Side-chain swaps in a nanobody against Oenococcus oeni lysine racemase

The target, lysine racemase: EAIHRSTRIEFSKSSLAYNVQYTKQVSGAKTLWLAVKSNAYGHGLLQVSKIARECGVDGLAVSVLDEGIAIRQAGIDDFILILGPIDVKYAPIASKYHFLTTVSSLDWLKSADKILGKEKLSVNLAVDTGMNRIGVRSKKDLKDEIEFLQEHSDHFSYDGIFTHFASSDNPDDHYFQRQKNRWYELIDGLIMPRYVHVMNSGAAMYHSKELPGCNSIARVGTVVYGVEPSEGVLGPIDKLKPVFELKSALTFVKKIPAGEGISYGSKFVTSRDTWIGTLPIGYGDGWLAEYQDFQLLIDGQKCRQVGQIAMDQMMVALPHEYPIGTEVTLIGKSGKYENTLYDLHKHSGVPPWKITVAFSDRLKRMVV

The starting binder, a 122-residue nanobody: AVQLQASGGGFVQPGGSLRLSCAASGFTFDDYAMHWFRQAPGKEREFVSSINFIGEKTYYASSVKGRFTISRDNSKNTVYLQMNSLRAEDTATYYCAAMTNRGELTPRYDYWGQGTQVTVSS

Predicted structure:
Amino acid sequence: EAIHRSTRIEFSKSSLAYNVQYTKQVSGAKTLWLAVKSNAYGHGLLQVSKIARECGVDGLAVSVLDEGIAIRQAGIDDFILILGPIDVKYAPIASKYHFLTTVSSLDWLKSADKILGKEKLSVNLAVDTGMNRIGVRSKKDLKDEIEFLQEHSDHFSYDGIFTHFASSDNPDDHYFQRQKNRWYELIDGLIMPRYVHVMNSGAAMYHSKELPGCNSIARVGTVVYGVEPSEGVLGPIDKLKPVFELKSALTFVKKIPAGEGISYGSKFVTSRDTWIGTLPIGYGDGWLAEYQDFQLLIDGQKCRQVGQIAMDQMMVALPHEYPIGTEVTLIGKSGKYENTLYDLHKHSGVPPWKITVAFSDRLKRMVV
Amino acid sequence: AVQLQASGGGFVQPGGSLRLSCAASGFTFDDYAMHWFRQAPGKEREFVSSINFIGEKTYYASSVKGRFTISRDNSKNTVYLQMNSLRAEDTATYYCAAMTNRGELTPRYDYWGQGTQVTVSS
């Protein structure tokens, strides 16, 4: 992180806690697992993981083994689910770090059985109901996995089972209904483990009452990070709090005569004598070239970003002279105006989760 | 009072096009997602298309995807449905709807237009 410049993400602990509670209330889920994959959706893996429990989060979900290891190495002993399949040779490591580990096949279990030694692995069985990504697809294969886990209880604990809905935020719910019906068909009559978890953000917010016996755990990211899963199509956008603001400050200010080009290629040309400010943020920070011309907020006023966004800097047109050090809000509130991820999505065509995941390691993050 | 006034229906031959409009009043249009549904005689009302409050995210029923396009003009408080390559099975009354969810746990379509008839026949 570049900690010695003004450009920063201010991540709100209180907003995260609010969104967790709201999600539990709307979904009825007693347990909420927060997805912290992809650097906590761009907000910082370790900083989000460190505050999660006090915000009401009951466990963490990551994509890959190394994300879980990093959390453990930071001294965090919270519940951790590894959602992505891991190479079987790392099963002893997953056991040693106390991860609930996703398993997609009986062959994986058979191979792990041979190499676990004294280790006992906590197993999360994946069931593919139509996402077509991972998991078993038939009741026979699922039953065979469960039986194998029971017969080899010296090496395995059958602790979780899940599926993932591909279209839980779609107003046309035919595919959701097909996956739901397939899920109940596959699990009918089988022994169920402690953790039955099928609800992503859309299922938690829109379909929880349709999931009897399988709606106690919400495994969510988008909604807790303050983005309504359908972006306002199925639910209100004003009930979740934005979890961050992106701010910077002017590092250079000067008046540019009419007719001068700004930034690479001189593609923006002043039409009159114009005050121009410079900000220490660019596409090297994850402020992508697609965001060019976005209206930034300075002292409660809209100020257009002008000229090509450079790797490390960009320029903004000012209505008058501002001092060096004047705060600039890229995402967040200034006076009566607010820039949201939805506003940037509309401007750039880049969806909210892609915006935040693109923030680079250089961009300073702090909890406020 | 909230009003949703759908218009633009009519008779059209298979393969033809129509553009439906739904003019809204009595609420802050820019804060609401807008939706189209249709209902043929003797059938249940079915989802056709949706567009979010700022016009960036759209959804289509599989039966109309690629043929219909939803759009909105927030300056005119109007949502549109461009219907191309029309088929006999598209014959229905088309309704626009607005969701006025005020923190309810289940989304609701609280405001409905009176509908406009589309008939696709040779």

The site centres on two target loops, D169 to D172 and P229 to K239, and a helix bearing Y342, H345 and K346. Numbering is sequential along each chain and follows no antibody scheme. All structures and binding effects here are computed, not measured. Each variant is compared with the baseline, the best design so far.

Problem: True or false: Y59→M, in CDR2, is predicted to outperform the starting design.

Solution: False, they tie, and Y59 stays. Methionine gives up tyrosine's hydrogen bonds to target D169 but still lies against D169, P171 and V233, suggesting that packing matters most here.

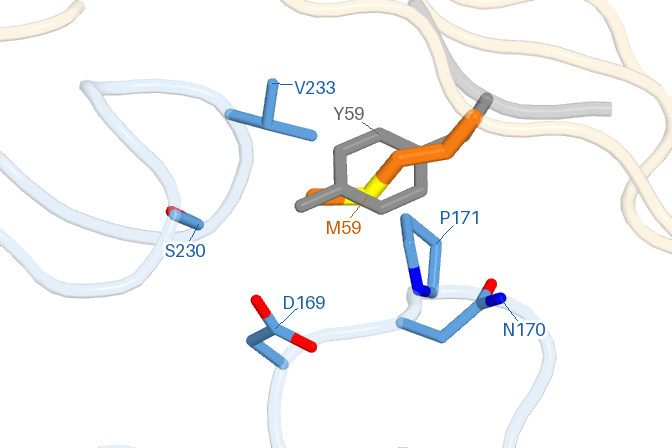
Y59→M, old side chain in gray and new in orange, with target D169, P171 and V233 in blue. Each close-up shows one of several predicted models, with close polar atoms joined by dashes; the text counts only contacts that most of the models share.

Problem: How does E56→H, in CDR2, compare with the baseline in predicted affinity?

Solution: It matches closely and is not kept. Glutamate touches only target H345, whereas histidine hydrogen-bonds to E231 and H345 and reaches Y342 and K346. The richer contacts bring no net benefit.

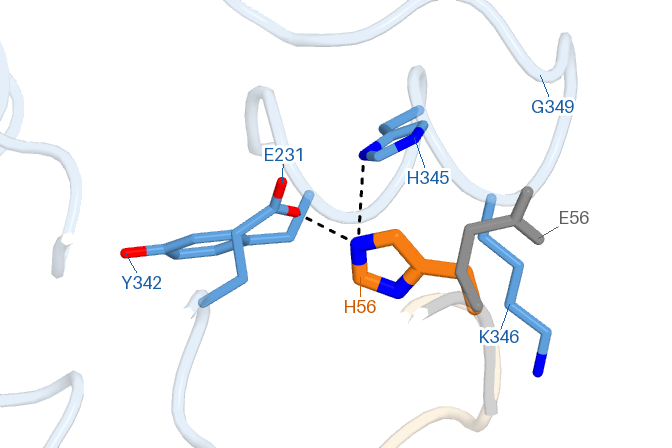
E56→H with target E231, Y342, H345 and K346.

Problem: Would E56→A make modelled binding worse or better?

Solution: Far better, and this becomes the baseline. Alanine sits against target H345 and K346, although binder K57 loses its salt bridge to target D169. Histidine also removed the negative charge, so alanine's small size is the likelier advantage.

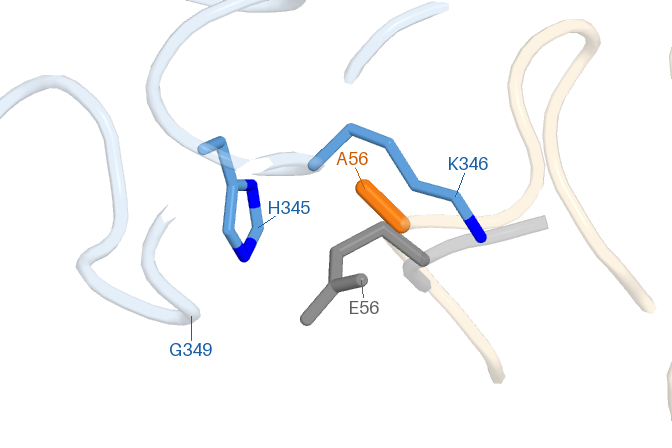
E56→A with target H345, K346 and G349.

Problem: Does pairing S50→T with G55→D, both in CDR2, gain or lose predicted affinity?

Solution: It loses a great deal, and both are dropped. Threonine presses on target P171, which serine only grazed. Aspartate replaces a glycine near target K346, meets H345 and brings its negative charge close to E231. The binder shifts, and its A56 leaves the helix. Repulsion or crowding could be responsible.

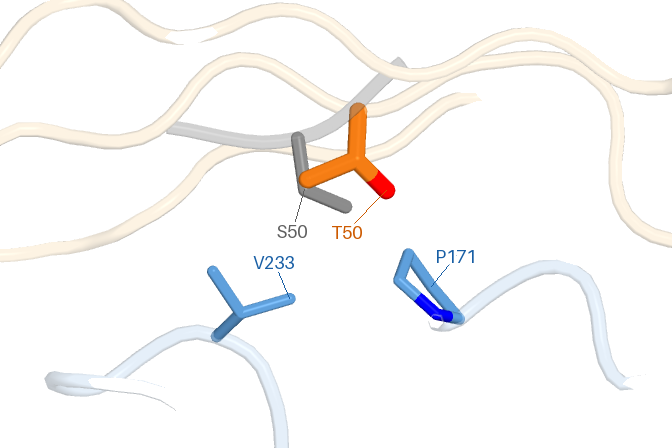
S50→T with target P171 and V233.

Problem: True or false: N52→H, in CDR2, is expected to bind better than the baseline.

Solution: False, it does far worse, so N52 stays. Asparagine hydrogen-bonds to the backbone of target E231, while the histidine variant cannot be placed reliably. The ring may be too bulky to preserve that bond.

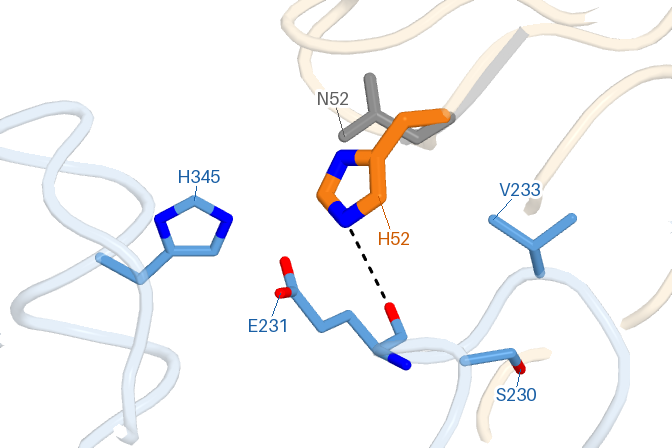
N52→H, with the old binder overlaid on the new pose, and target S230, E231, V233 and H345.

Problem: Where does the CDR2 swap Y59→N stand against the baseline in computed affinity?

Solution: It falls far short and is discarded. Tyrosine hydrogen-bonds to target D169 and spans both loops, while asparagine touches only P171. Since methionine was tolerated earlier, the position seems to need a large, mostly nonpolar side chain.

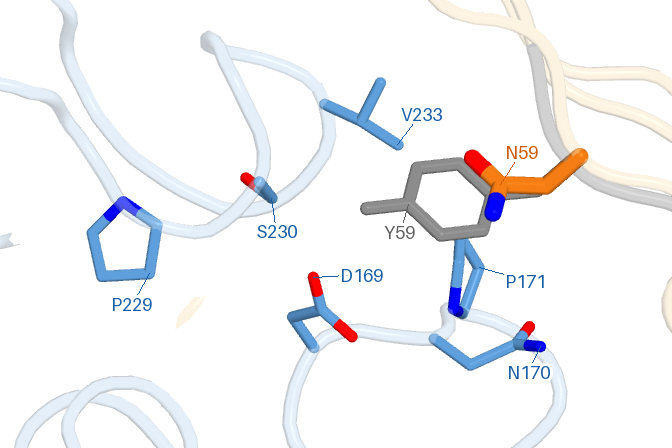
Y59→N with target D169, N170, P171, S230 and V233.

Problem: Would S50→Y plus A56→L, in CDR2, worsen or improve predicted binding?

Solution: They worsen it greatly, and neither is kept. In the baseline, serine skims target P171 and V233, and alanine rests against the helix. With both enlarged, no dependable pose emerges. Crowding is plausible but cannot be pinned on either swap.

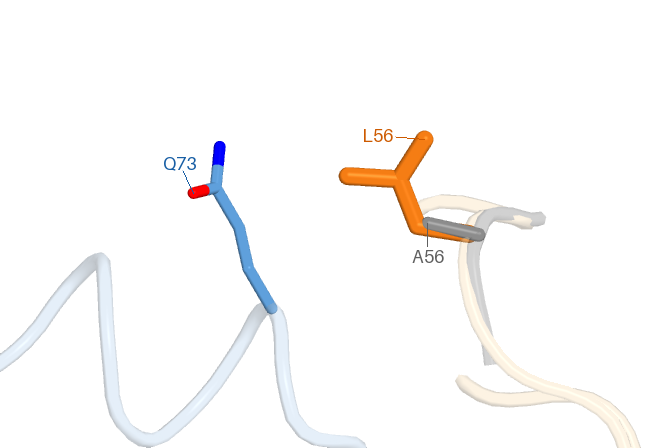
A56→L, with the old binder overlaid on the new pose, and target Q73.

Problem: Does expected affinity rise or fall with the CDR2 pair S50→A and F53→W?

Solution: It rises, and both join the baseline. Tryptophan keeps phenylalanine's contacts with target I237 and Y342 and adds G232. Alanine, like serine, hardly meets the target, and binder H35 gains a hydrogen bond to the backbone of target V233. The broader ring may better fill the space between loop and helix, though either swap could supply the gain.

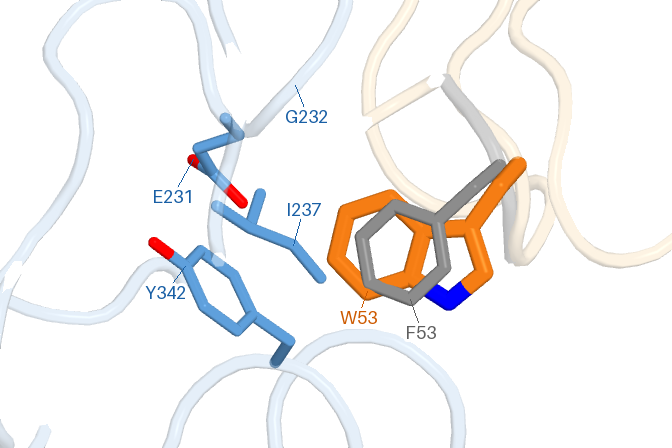
F53→W with target E231, G232, I237 and Y342.

Problem: True or false: M99→Q, in CDR3, beats the baseline in modelled binding.

Solution: False, they are about level, and the baseline stands. Methionine leans on target L234, which glutamine merely brushes. Changes elsewhere, including a salt bridge from binder R102 to target D238, may compensate.

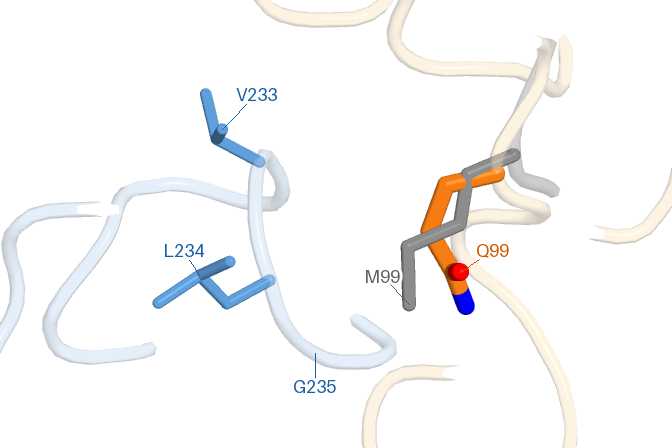
M99→Q with target V233, L234 and G235.

Problem: How does predicted affinity fare with I54→W, in CDR2?

Solution: It drops far below the baseline, so I54 stays. Isoleucine fits against target D343 and K346, whereas tryptophan lies across Y342, H345 and K346. Binder W53 loses target G232, and binder A56 loses target K346, so the bulk probably displaces its neighbours.

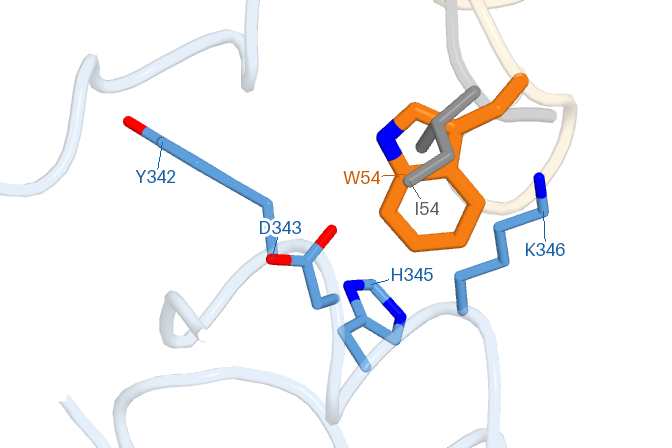
I54→W with target Y342, D343, H345 and K346.

Problem: Would E104→Y, in CDR3, be expected to weaken or strengthen binding?

Solution: Neither, and E104 stays. Glutamate scarcely reaches target P236, while tyrosine settles among Y22, V26, M205, Y206 and P236 and hydrogen-bonds to E228. Losses elsewhere, including binder M99's contact with target L234, may cancel the benefit.

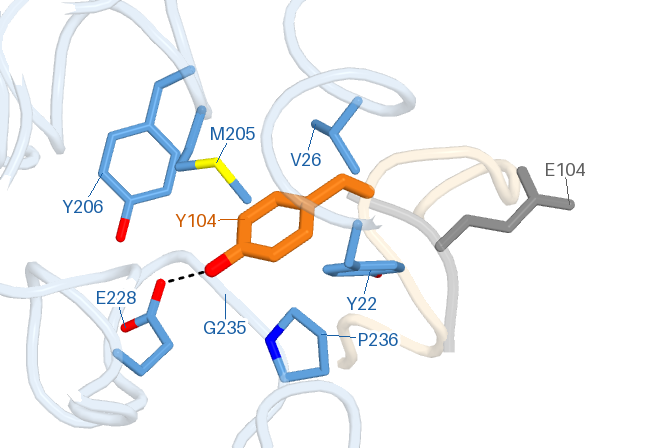
E104→Y, with the old binder overlaid on the new pose, and target Y22, V26, M205, Y206, E228 and P236.

Problem: Does M99→K, in CDR3, gain or lose computed affinity?

Solution: It gains, and becomes the baseline. Lysine lies against target L234 as methionine did, so the contacts do not explain the result. Because neutral glutamine only tied, a positive charge may suit this acid-rich site.

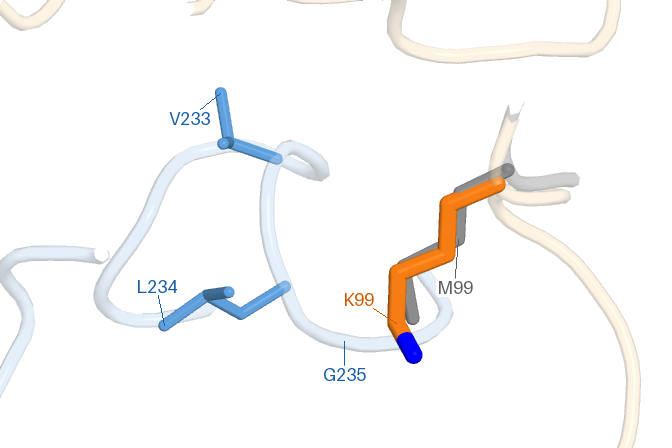
M99→K with target V233, L234 and G235.

Problem: True or false: W53→L with G55→E, both in CDR2, improves predicted binding.

Solution: False, the pair does far worse and is dropped. Leucine keeps target I237 but loses G232 and Y342, while glutamate, like glycine, only grazes K346. Binder N101 and G103 also lose backbone hydrogen bonds to target I237 and D238. The missing ring is a plausible cause, but its effect is not isolated.

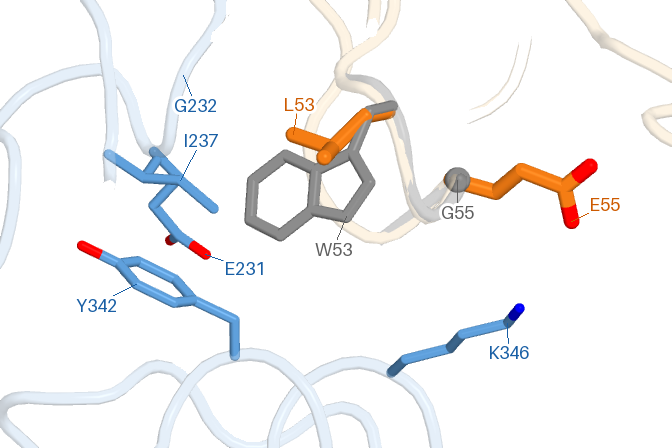
W53→L and G55→E with target G232, I237, Y342 and K346.

Problem: How does G55→E in CDR2, with N101→L in CDR3, compare with the baseline in modelled affinity?

Solution: It falls slightly short and is not kept. Glutamate forms a salt bridge with target K346, which glycine cannot. Leucine retains asparagine's backbone hydrogen bond to target I237 and picks up G232, just as binder W53 loses it. The new contacts apparently do not repay the disturbance.

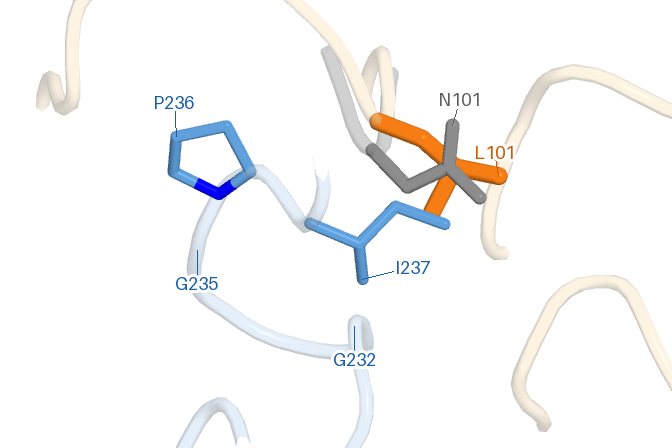
N101→L with target G232, G235, P236 and I237.

The best design overall carries S50→A, F53→W, E56→A and M99→K, and is predicted to bind far better than the start, with a confidently modelled interface.

Its sequence: AVQLQASGGGFVQPGGSLRLSCAASGFTFDDYAMHWFRQAPGKEREFVSAINWIGAKTYYASSVKGRFTISRDNSKNTVYLQMNSLRAEDTATYYCAAKTNRGELTPRYDYWGQGTQVTVSS

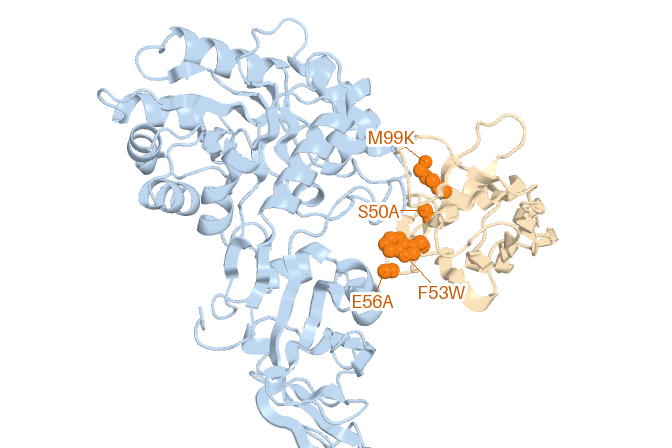
The final complex, target in pale blue and binder in pale orange, with side chains that differ from the start as orange spheres.

The predictions favor a binder that surrounds the target loop from S230 to K239. Binder A33 and H35 cover target V233, binder N52 bonds to the backbone of target E231, and the CDR3 backbone at 101 and 103 holds target I237 and D238. Position 59 wants a large side chain such as tyrosine to bridge both loops, and 99 does best with lysine beside target L234. Toward the helix, the preferred set is tryptophan at 53 (tested with alanine at 50), isoleucine at 54 and, most clearly, a small alanine at 56.

The predictions disfavor histidine at 52, tryptophan at 54 and a short polar residue at 59. On the weaker evidence of paired swaps, they also disfavor larger residues at 50, leucine at 53 or 56, and acids at 55. Extra contacts alone do not ensure better predicted binding.